Side-chain replacements in a minibinder against a CopG-like protein

An arginine stood out on the short strand at the heart of this binding site, a positive charge set among phenylalanines and small aliphatic residues. The target was a CopG-like ribbon-helix-helix domain-containing protein from Acidobacteriota, and the binder was a 91-residue minibinder.

Target sequence: MVLLGDYANNYTSGVAKTEFIAFRVAPELKRELQRIADDEQRALSQVCEMFLYEGVEGSKKDGPKFMQRLVAKQKARGKDA

Starting binder sequence: SDEEGREWIFLYRAKGKTKALVLPGETANTIENGSDKEIQAAADAFAEEVTEKGEVTAEDMDVDVDELDIPNPNLKKFLKLFKKKLKKLQQ

Modelled complex:
């Protein structure tokens, strides 16, 4: 059985010296992140990293239930509009 | 569409700190859909803009782009050109 090479090639084999992530966001979310950064007098990068860290910690603490809660919140916002 | 207006937030580490580079929707669209010449022009224009506004320094972008595992080849090309232009503008 041949494992898919694309699967193995898409595995991040390790940024050796410098880590990065890049993600696309709606302009509204970017604007809110920048507003929070301005209000708190913090760099945008710091706000992003802090929020990502809190998300990771929640996932580690609650396991799959954490993501299930986030999905449910998204449904509730879209459902009762 | 949501894709046309979507911005790229690029978080990376430089000199022990996490930095952010925000690419506006128009720039992100050019990176994804543009020719090499258009990507070059966008990198030059964005470097000029952030330099004029004092938003990004060449020191902030002191990162080896080739060591980042960037799967999008146009984004990698853009960042290399952008970094090169920043150094020229701010030397």
């Amino acid at each position: 059985m041949v494992l898919l090479g694309d699967y193995a090639n898409n595995y991040t084999s390790g940024v050796a010296k410098t880590e990065f992530i890049a993600f696309r966001v709606a302009p509204e979310l970017k604007r809110e992140l920048q507003r929070i950064a301005d209000d708190e007098q913090r760099a945008l990068s710091q706000v992003c990293e802090m929020f990502l860290y809190e998300g990771v910690e929640g996932s580690k603490k609650d396991g799959p239930k954490f993501m299930q809660r986030l999905v449910a919140k998204q449904k509730a916002r879209g459902k009762d509009a | 569409s949501d894709e046309e207006g979507r911005e790229w937030i690029f978080l990376y580490r430089a000199k022990g700190k996490t930095k952010a580079l925000v690419l506006p929707g128009e720039t992100a669209n050019t990176i994804e859909n543009g020719s090499d010449k258009e990507i070059q022009a966008a990198a030059d224009a964005f470097a000029e803009e952030v330099t004029e506004k004092g938003e990004v320094t060449a020191e902030d972008m002191d990162v080896d782009v080739d060591e980042l595992d960037i799967p999008n080849p146009n984004l990698k090309k853009f960042l290399k050109l952008f970094k090169k232009k920043l150094k020229k503008l701010q030397q």

That arginine was target R24. The binder's first strand paired with the target's strand through backbone hydrogen bonds, running from binder E7 opposite V25 to binder R13 opposite E19. On one face, binder W8, F10 and Y12 lay over the target's F20, A22, F23 and R24, while on the other I9 and L11 met its I21, F23, V25 and C48. The binder's second strand leaned on the target's helices at K30, S45 and E49.

All structures and outcomes here came from computational prediction, and none was measured in an assay. Each variant was compared with the parent sequence, meaning the best design up to that point. Replacements always refer to the binder.

The first variant, E7Y with W8M, seemed in the prediction to bind more strongly than the starting design. Y7 kept the backbone pairing with target V25 and the contact with K30, and added target P27, a good partner for an aromatic ring. M8 still covered target A22 and R24 but no longer reached F23. Binder A28 and N29 also came onto R24, the latter through a hydrogen bond. The credit could not be divided, and both replacements entered the parent sequence.

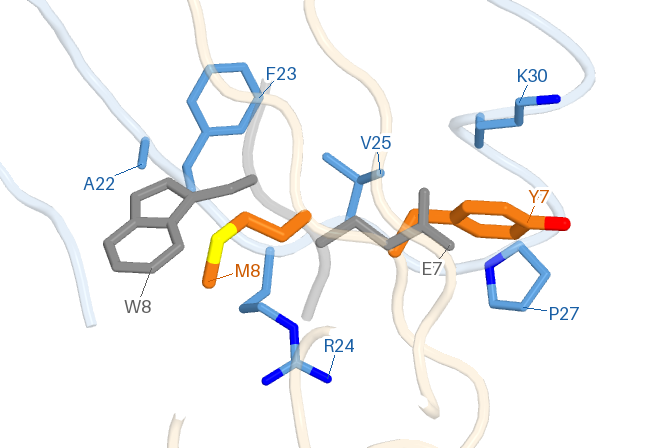
E7Y and W8M by target A22, F23, R24, V25, P27 and K30, with old side chains gray, new ones orange and target residues blue. Throughout, dashed lines are the polar contacts of just the one model drawn; the text goes by what most predictions agree on, which may be fewer bonds.

For L11I with L68A, the predicted change in binding was essentially nil. In the first strand, isoleucine held leucine's contacts with target I21, F23 and C48, giving up only S45. In the loop, A68 touched target T18 as leucine had. Position 11 apparently accepted another hydrophobic side chain of the same size, but the parent stayed as it was.

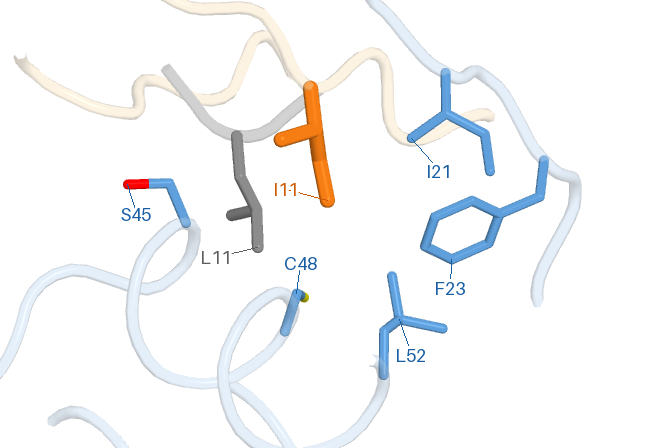
L11I among target I21, F23, S45, C48 and L52.

With Y7L, I9L and Y12F, all in the first strand, the binder was expected to bind less tightly. L7 still reached target P27 and K30 and now lay against V25, L9 kept F23 and V25, and F12 rested on target F20, which tyrosine had only grazed. The one visible loss was between binder L11 and target F23. These conservative replacements may have disturbed the hydrophobic fit, though none could be singled out.

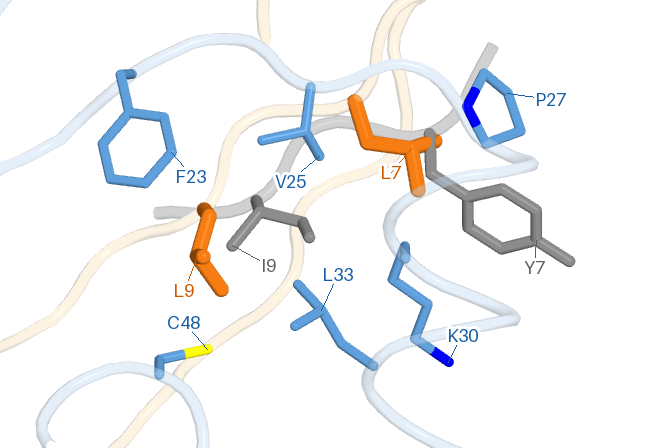
Y7L and I9L with target F23, V25, P27, K30, L33 and C48.

The binder was next altered by T18M, A20I and D69W, and its predicted grip loosened. In the second strand, the hydroxyl of binder T18 had hydrogen-bonded to target E49. Methionine could not, although the backbone bond to target S45 survived. I20 added target L44 to its contact with S45, and W69 in the loop stayed at the fringe of F20. The lost hydrogen bond was a plausible cause, and the replacements were discarded.

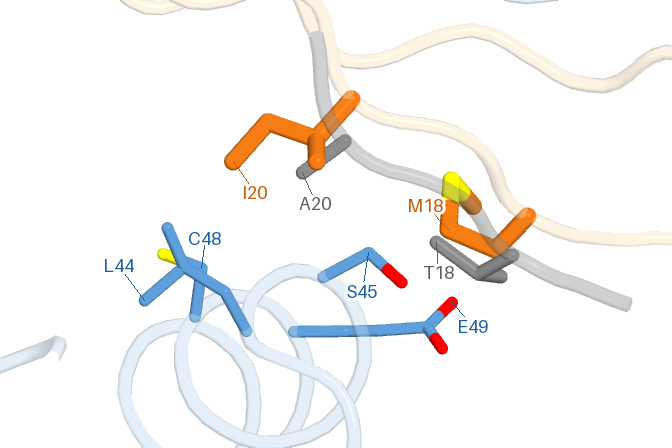
T18M and A20I against target L44, S45, C48 and E49.

Carrying R6Q, Y7F and K19R, the binder came out as a weaker predicted hit than the parent sequence. In the loop before the first strand, Q6 lost the side-chain hydrogen bond that arginine had made to the backbone of target R24. F7 retained target P27 and K30 and gained a backbone bond to R24, while position 19 remained marginal to target S45. With a bond lost and a bond gained, the contacts offered no clear explanation.

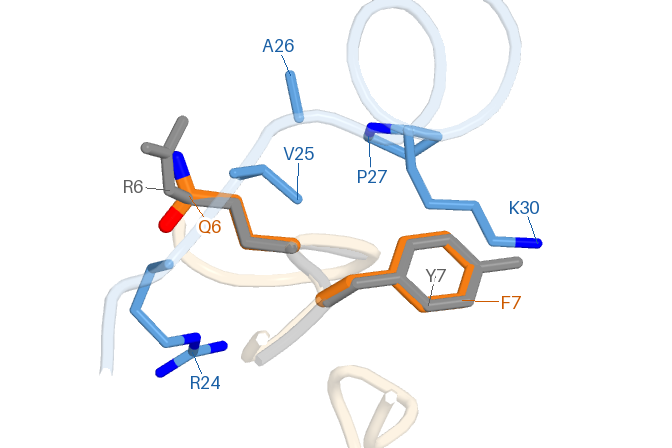
Y7F and R6Q near target R24, V25, A26, P27 and K30.

The V22D and D69Y variant appeared, as modelled, to bind less strongly than the parent. Binder V22, in the second strand, had rested against target K30. Aspartate turned this into a salt bridge and also touched target L44, while Y69 only brushed target T18 and F20. Binder A20 gained L44 and binder L75 gained F20. More contacts thus did not mean a better design, perhaps because placing a carboxylate beside a leucine cost more than the salt bridge returned.

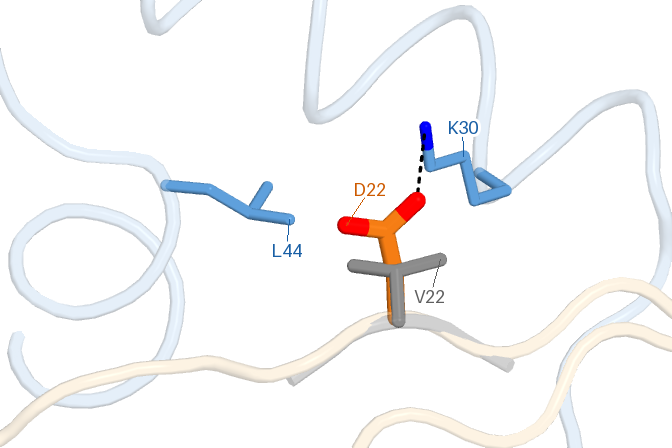
V22D beside target K30 and L44.

For L11D with L75A, the computed change in binding was a large decrease. The complex could not be placed reliably, so there were no new contacts to read. Binder L11 had sat among target I21, F23, S45 and C48, whereas L75, in the binder's third helix, had no steady partner on the target. A charge in that largely apolar pocket was the likelier culprit, although L75A might have affected the binder's own fold.

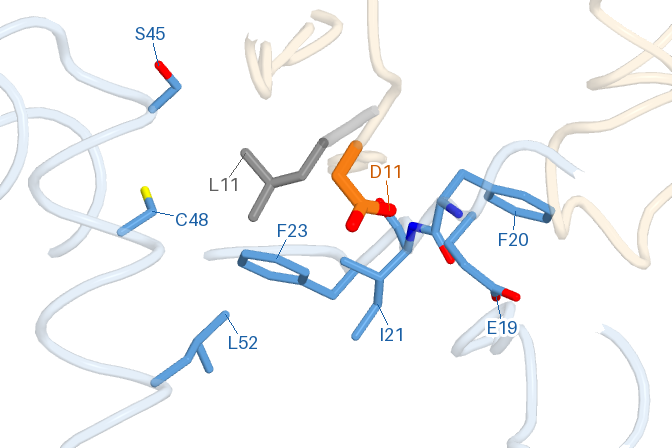
L11D laid onto the earlier design's pose, with target E19, F20, I21, F23, S45, C48 and L52.

With R6D, Y7E and N29D, the binder was expected to hold about as tightly as before. D29, in the first helix, converted a hydrogen bond with target R24 into a salt bridge. D6 stayed against R24 and V25 without forming one, and lost arginine's side-chain bond to the target backbone. E7 gained a backbone bond to R24 but let go of target P27. Gains and losses may have cancelled, and the parent was retained.

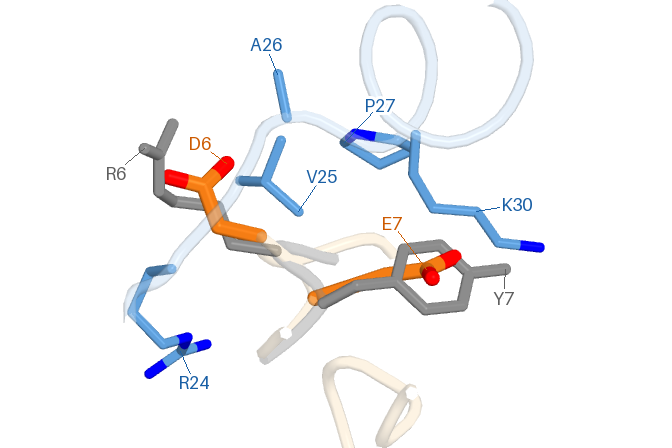
Y7E and R6D near target R24, V25, A26, P27 and K30.

M8K alone loosened the binder's modelled grip. Methionine had spanned target A22 and R24. Lysine lost A22 and brought its positive charge close to the arginine, so repulsion and poorer apolar cover probably both counted against it. M8 was kept.

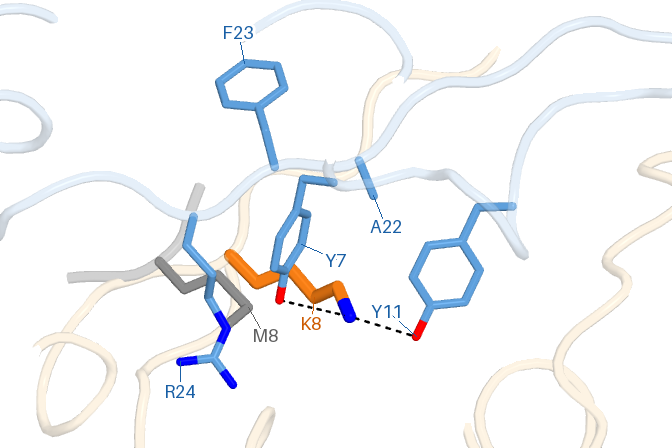
M8K with target Y7, Y11, A22, F23 and R24.

The binder with R6D alone was a stronger predicted hit than the parent sequence. Arginine had hydrogen-bonded to target R24 and lain along R24 and V25, which put like charges side by side. Aspartate exchanged all of this for a salt bridge with R24, suggesting that complementary charge was worth more here. It also implied that Y7E and N29D together had offset the benefit earlier. R6D was carried forward.

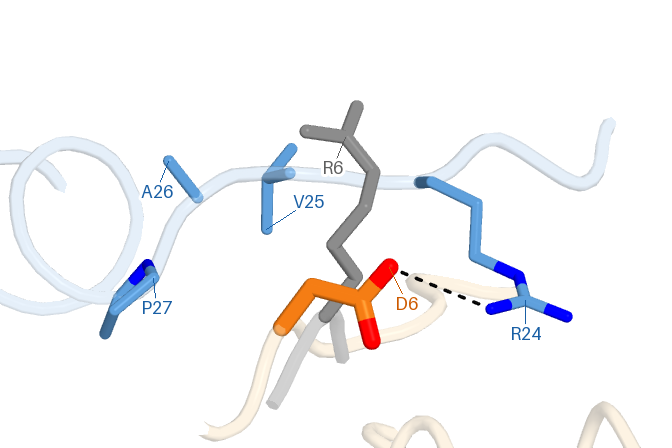
R6D beside target R24, V25, A26 and P27.

The variant combining F10A, E67D and L75M seemed, by prediction, to bind more strongly than its parent. A10 still touched target F20 despite losing the ring, and M75 now reached F20 from the third helix. In the loop, D67 made a backbone-to-backbone hydrogen bond with target T18, which glutamate had scarcely approached. The smaller residue at position 10 may have made room around F20, but no replacement was tested alone. All three joined the parent sequence.

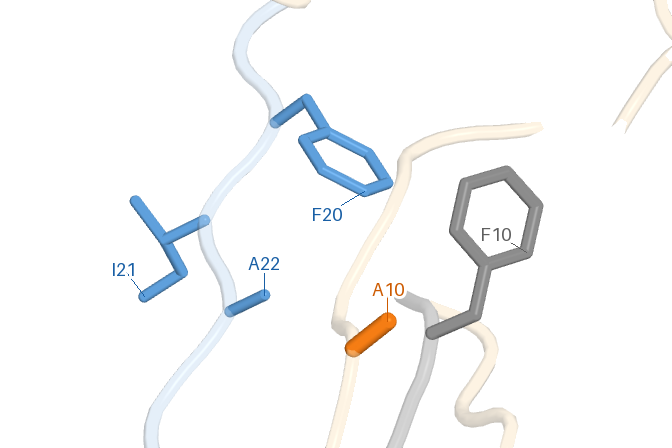
F10A with target F20, I21 and A22.

For Y7E with L68M, predicted binding was about unchanged. E7 gave up target P27 for a salt bridge with K30, and M68 drew back from target T18 and F20. Binder D6 traded its salt bridge to target R24 for a backbone bond and a contact with V25, while M8 took over a contact with target F23 as L11 lost one. The rearrangement brought no net gain and was not adopted.

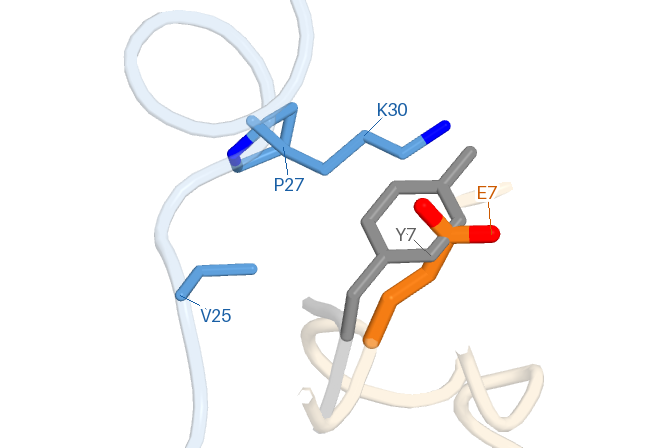
Y7E by target V25, P27 and K30.

With G5M and L11E, the binder was expected to bind far less tightly, and its pose shifted. Loop position 5 went from grazing target P27 to having no steady contact. E11 kept the backbone pairing with target I21 but lost leucine's side-chain contacts with I21, F23, S45 and C48, and binder I9 lost C48 too. As with aspartate, the pocket appeared to reject a charge.

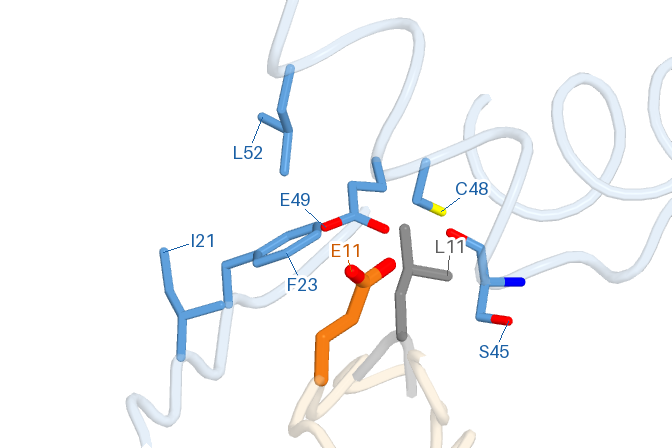
L11E among target I21, F23, S45, C48, E49 and L52.

The replacements L11Q and A20L loosened the predicted grip greatly. Of the pocket residues, Q11 touched only target I21. L20 kept target S45 and reached C48, which binder I9 and position 11 both lost. Since glutamine is neutral, polarity alone might have been enough to spoil the pocket, though crowding by the larger L20 could have contributed.

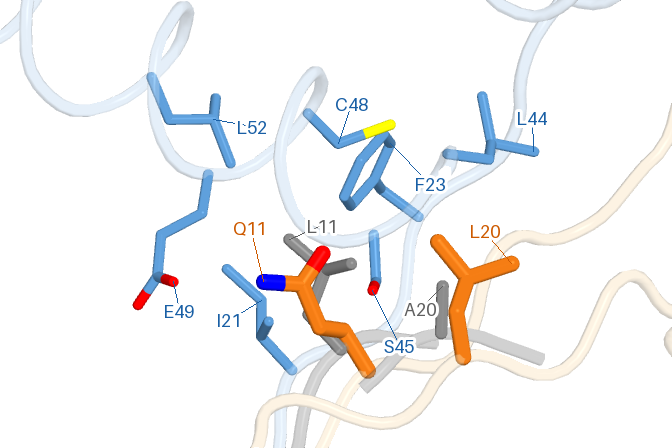
L11Q and A20L with target I21, F23, L44, S45, C48, E49 and L52.

A binder bearing A10P, A20G and E32Q was a far weaker predicted hit, and no trustworthy bound arrangement emerged. In the parent, binder A10 touched target F20, A20 touched target S45, and E32 formed a salt bridge with target R24. Proline lacks the amide hydrogen that a strand normally uses, glycine makes a strand more flexible, and glutamine removes the charge. Any of these could have mattered.

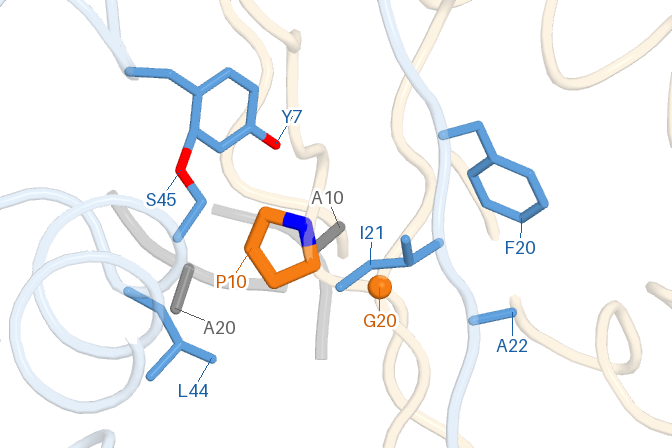
A10P and A20G with target Y7, F20, I21, A22, L44 and S45.

The Y7E and M75L variant appeared in the model to bind less strongly than the parent. E7 again lost target P27, this time with no salt bridge to K30, and binder D6 again exchanged its salt bridge with target R24 for a backbone bond and a contact with V25. L75 touched target F20 as methionine had. Glutamate at position 7 had been tolerated in other combinations, so the decline could not be assigned to it alone.

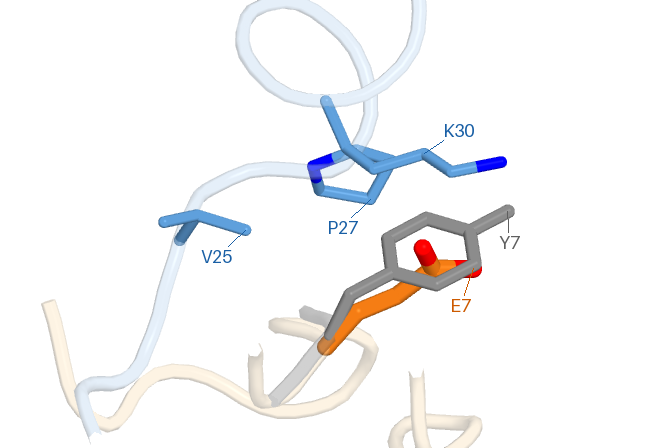
Y7E with target V25, P27 and K30.

For L11E, T18H and D67S, the computed change was a large fall in binding. E11 once more kept only its backbone pairing with target I21. H18 hydrogen-bonded to target E49 but lost the close fit against it and the backbone bond to S45, while S67 preserved the backbone bond to target T18. Binder I9 lost target C48, and Y12 lost target F20. The recurring losses pointed mainly to position 11.

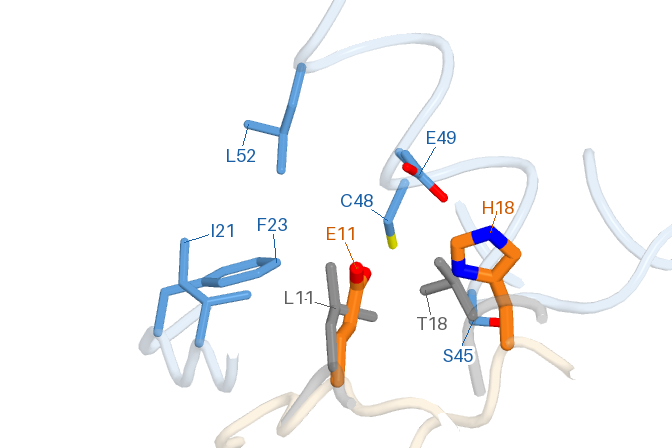
L11E against target I21, F23, S45, C48, E49 and L52.

With Y7A and A20P, the binder was expected to bind much less tightly. A7 kept its backbone pairing with target V25 but was too short to reach P27 or K30. P20 still touched target S45, though proline probably strained the second strand. A new backbone bond between binder R13 and target E19 did not make up the difference, nor did the separation of binder D69 from that like-charged glutamate.

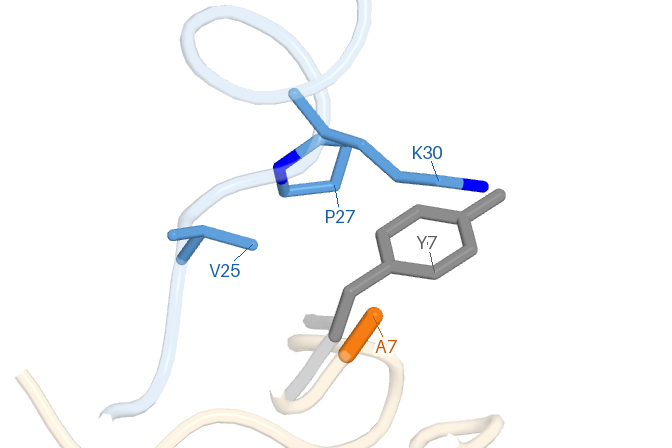
Y7A by target V25, P27 and K30.

The best design was therefore the parent sequence carrying R6D, E7Y, W8M, F10A, E67D and L75M. Its predicted binding was far better than that of the starting design, and its interface was modelled with confidence.

Final binder sequence: SDEEGDYMIALYRAKGKTKALVLPGETANTIENGSDKEIQAAADAFAEEVTEKGEVTAEDMDVDVDDLDIPNPNMKKFLKLFKKKLKKLQQ

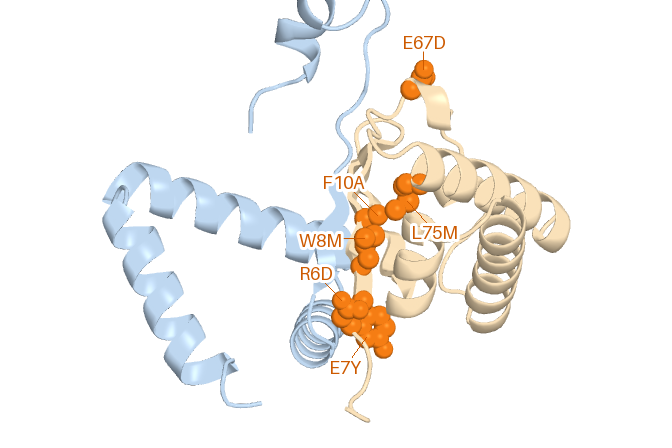
The whole final complex, with the target pale blue, the binder pale orange and side chains that differ from the start as orange spheres.

Overall, the predictions favored a binder strand paired with target I21, F23 and V25 and anchored by hydrophobic side chains at positions 9 and 11. Leucine or isoleucine suited position 11, whereas every variant with an acid or amide there fared far worse. Around target R24 they favored acidic and neutral partners, namely D6, E32, N29 and M8, and disfavored lysine at position 8. Tyrosine at position 7 covered target P27 and K30, and no variant replacing it improved on its parent.

Target F20 was best served by a largely hydrophobic surround of binder A10, Y12, L68, I70, M75 and L79, with the adjoining loop bonded to the backbone of target K17 and T18. Against the target's helices, the predictions favored keeping binder T18 for its hydrogen bond to E49, alanine at position 20 and valine at position 22, although these were only ever changed alongside other positions. They argued against proline in either strand, and against counting on a new salt bridge where it displaced an apolar contact.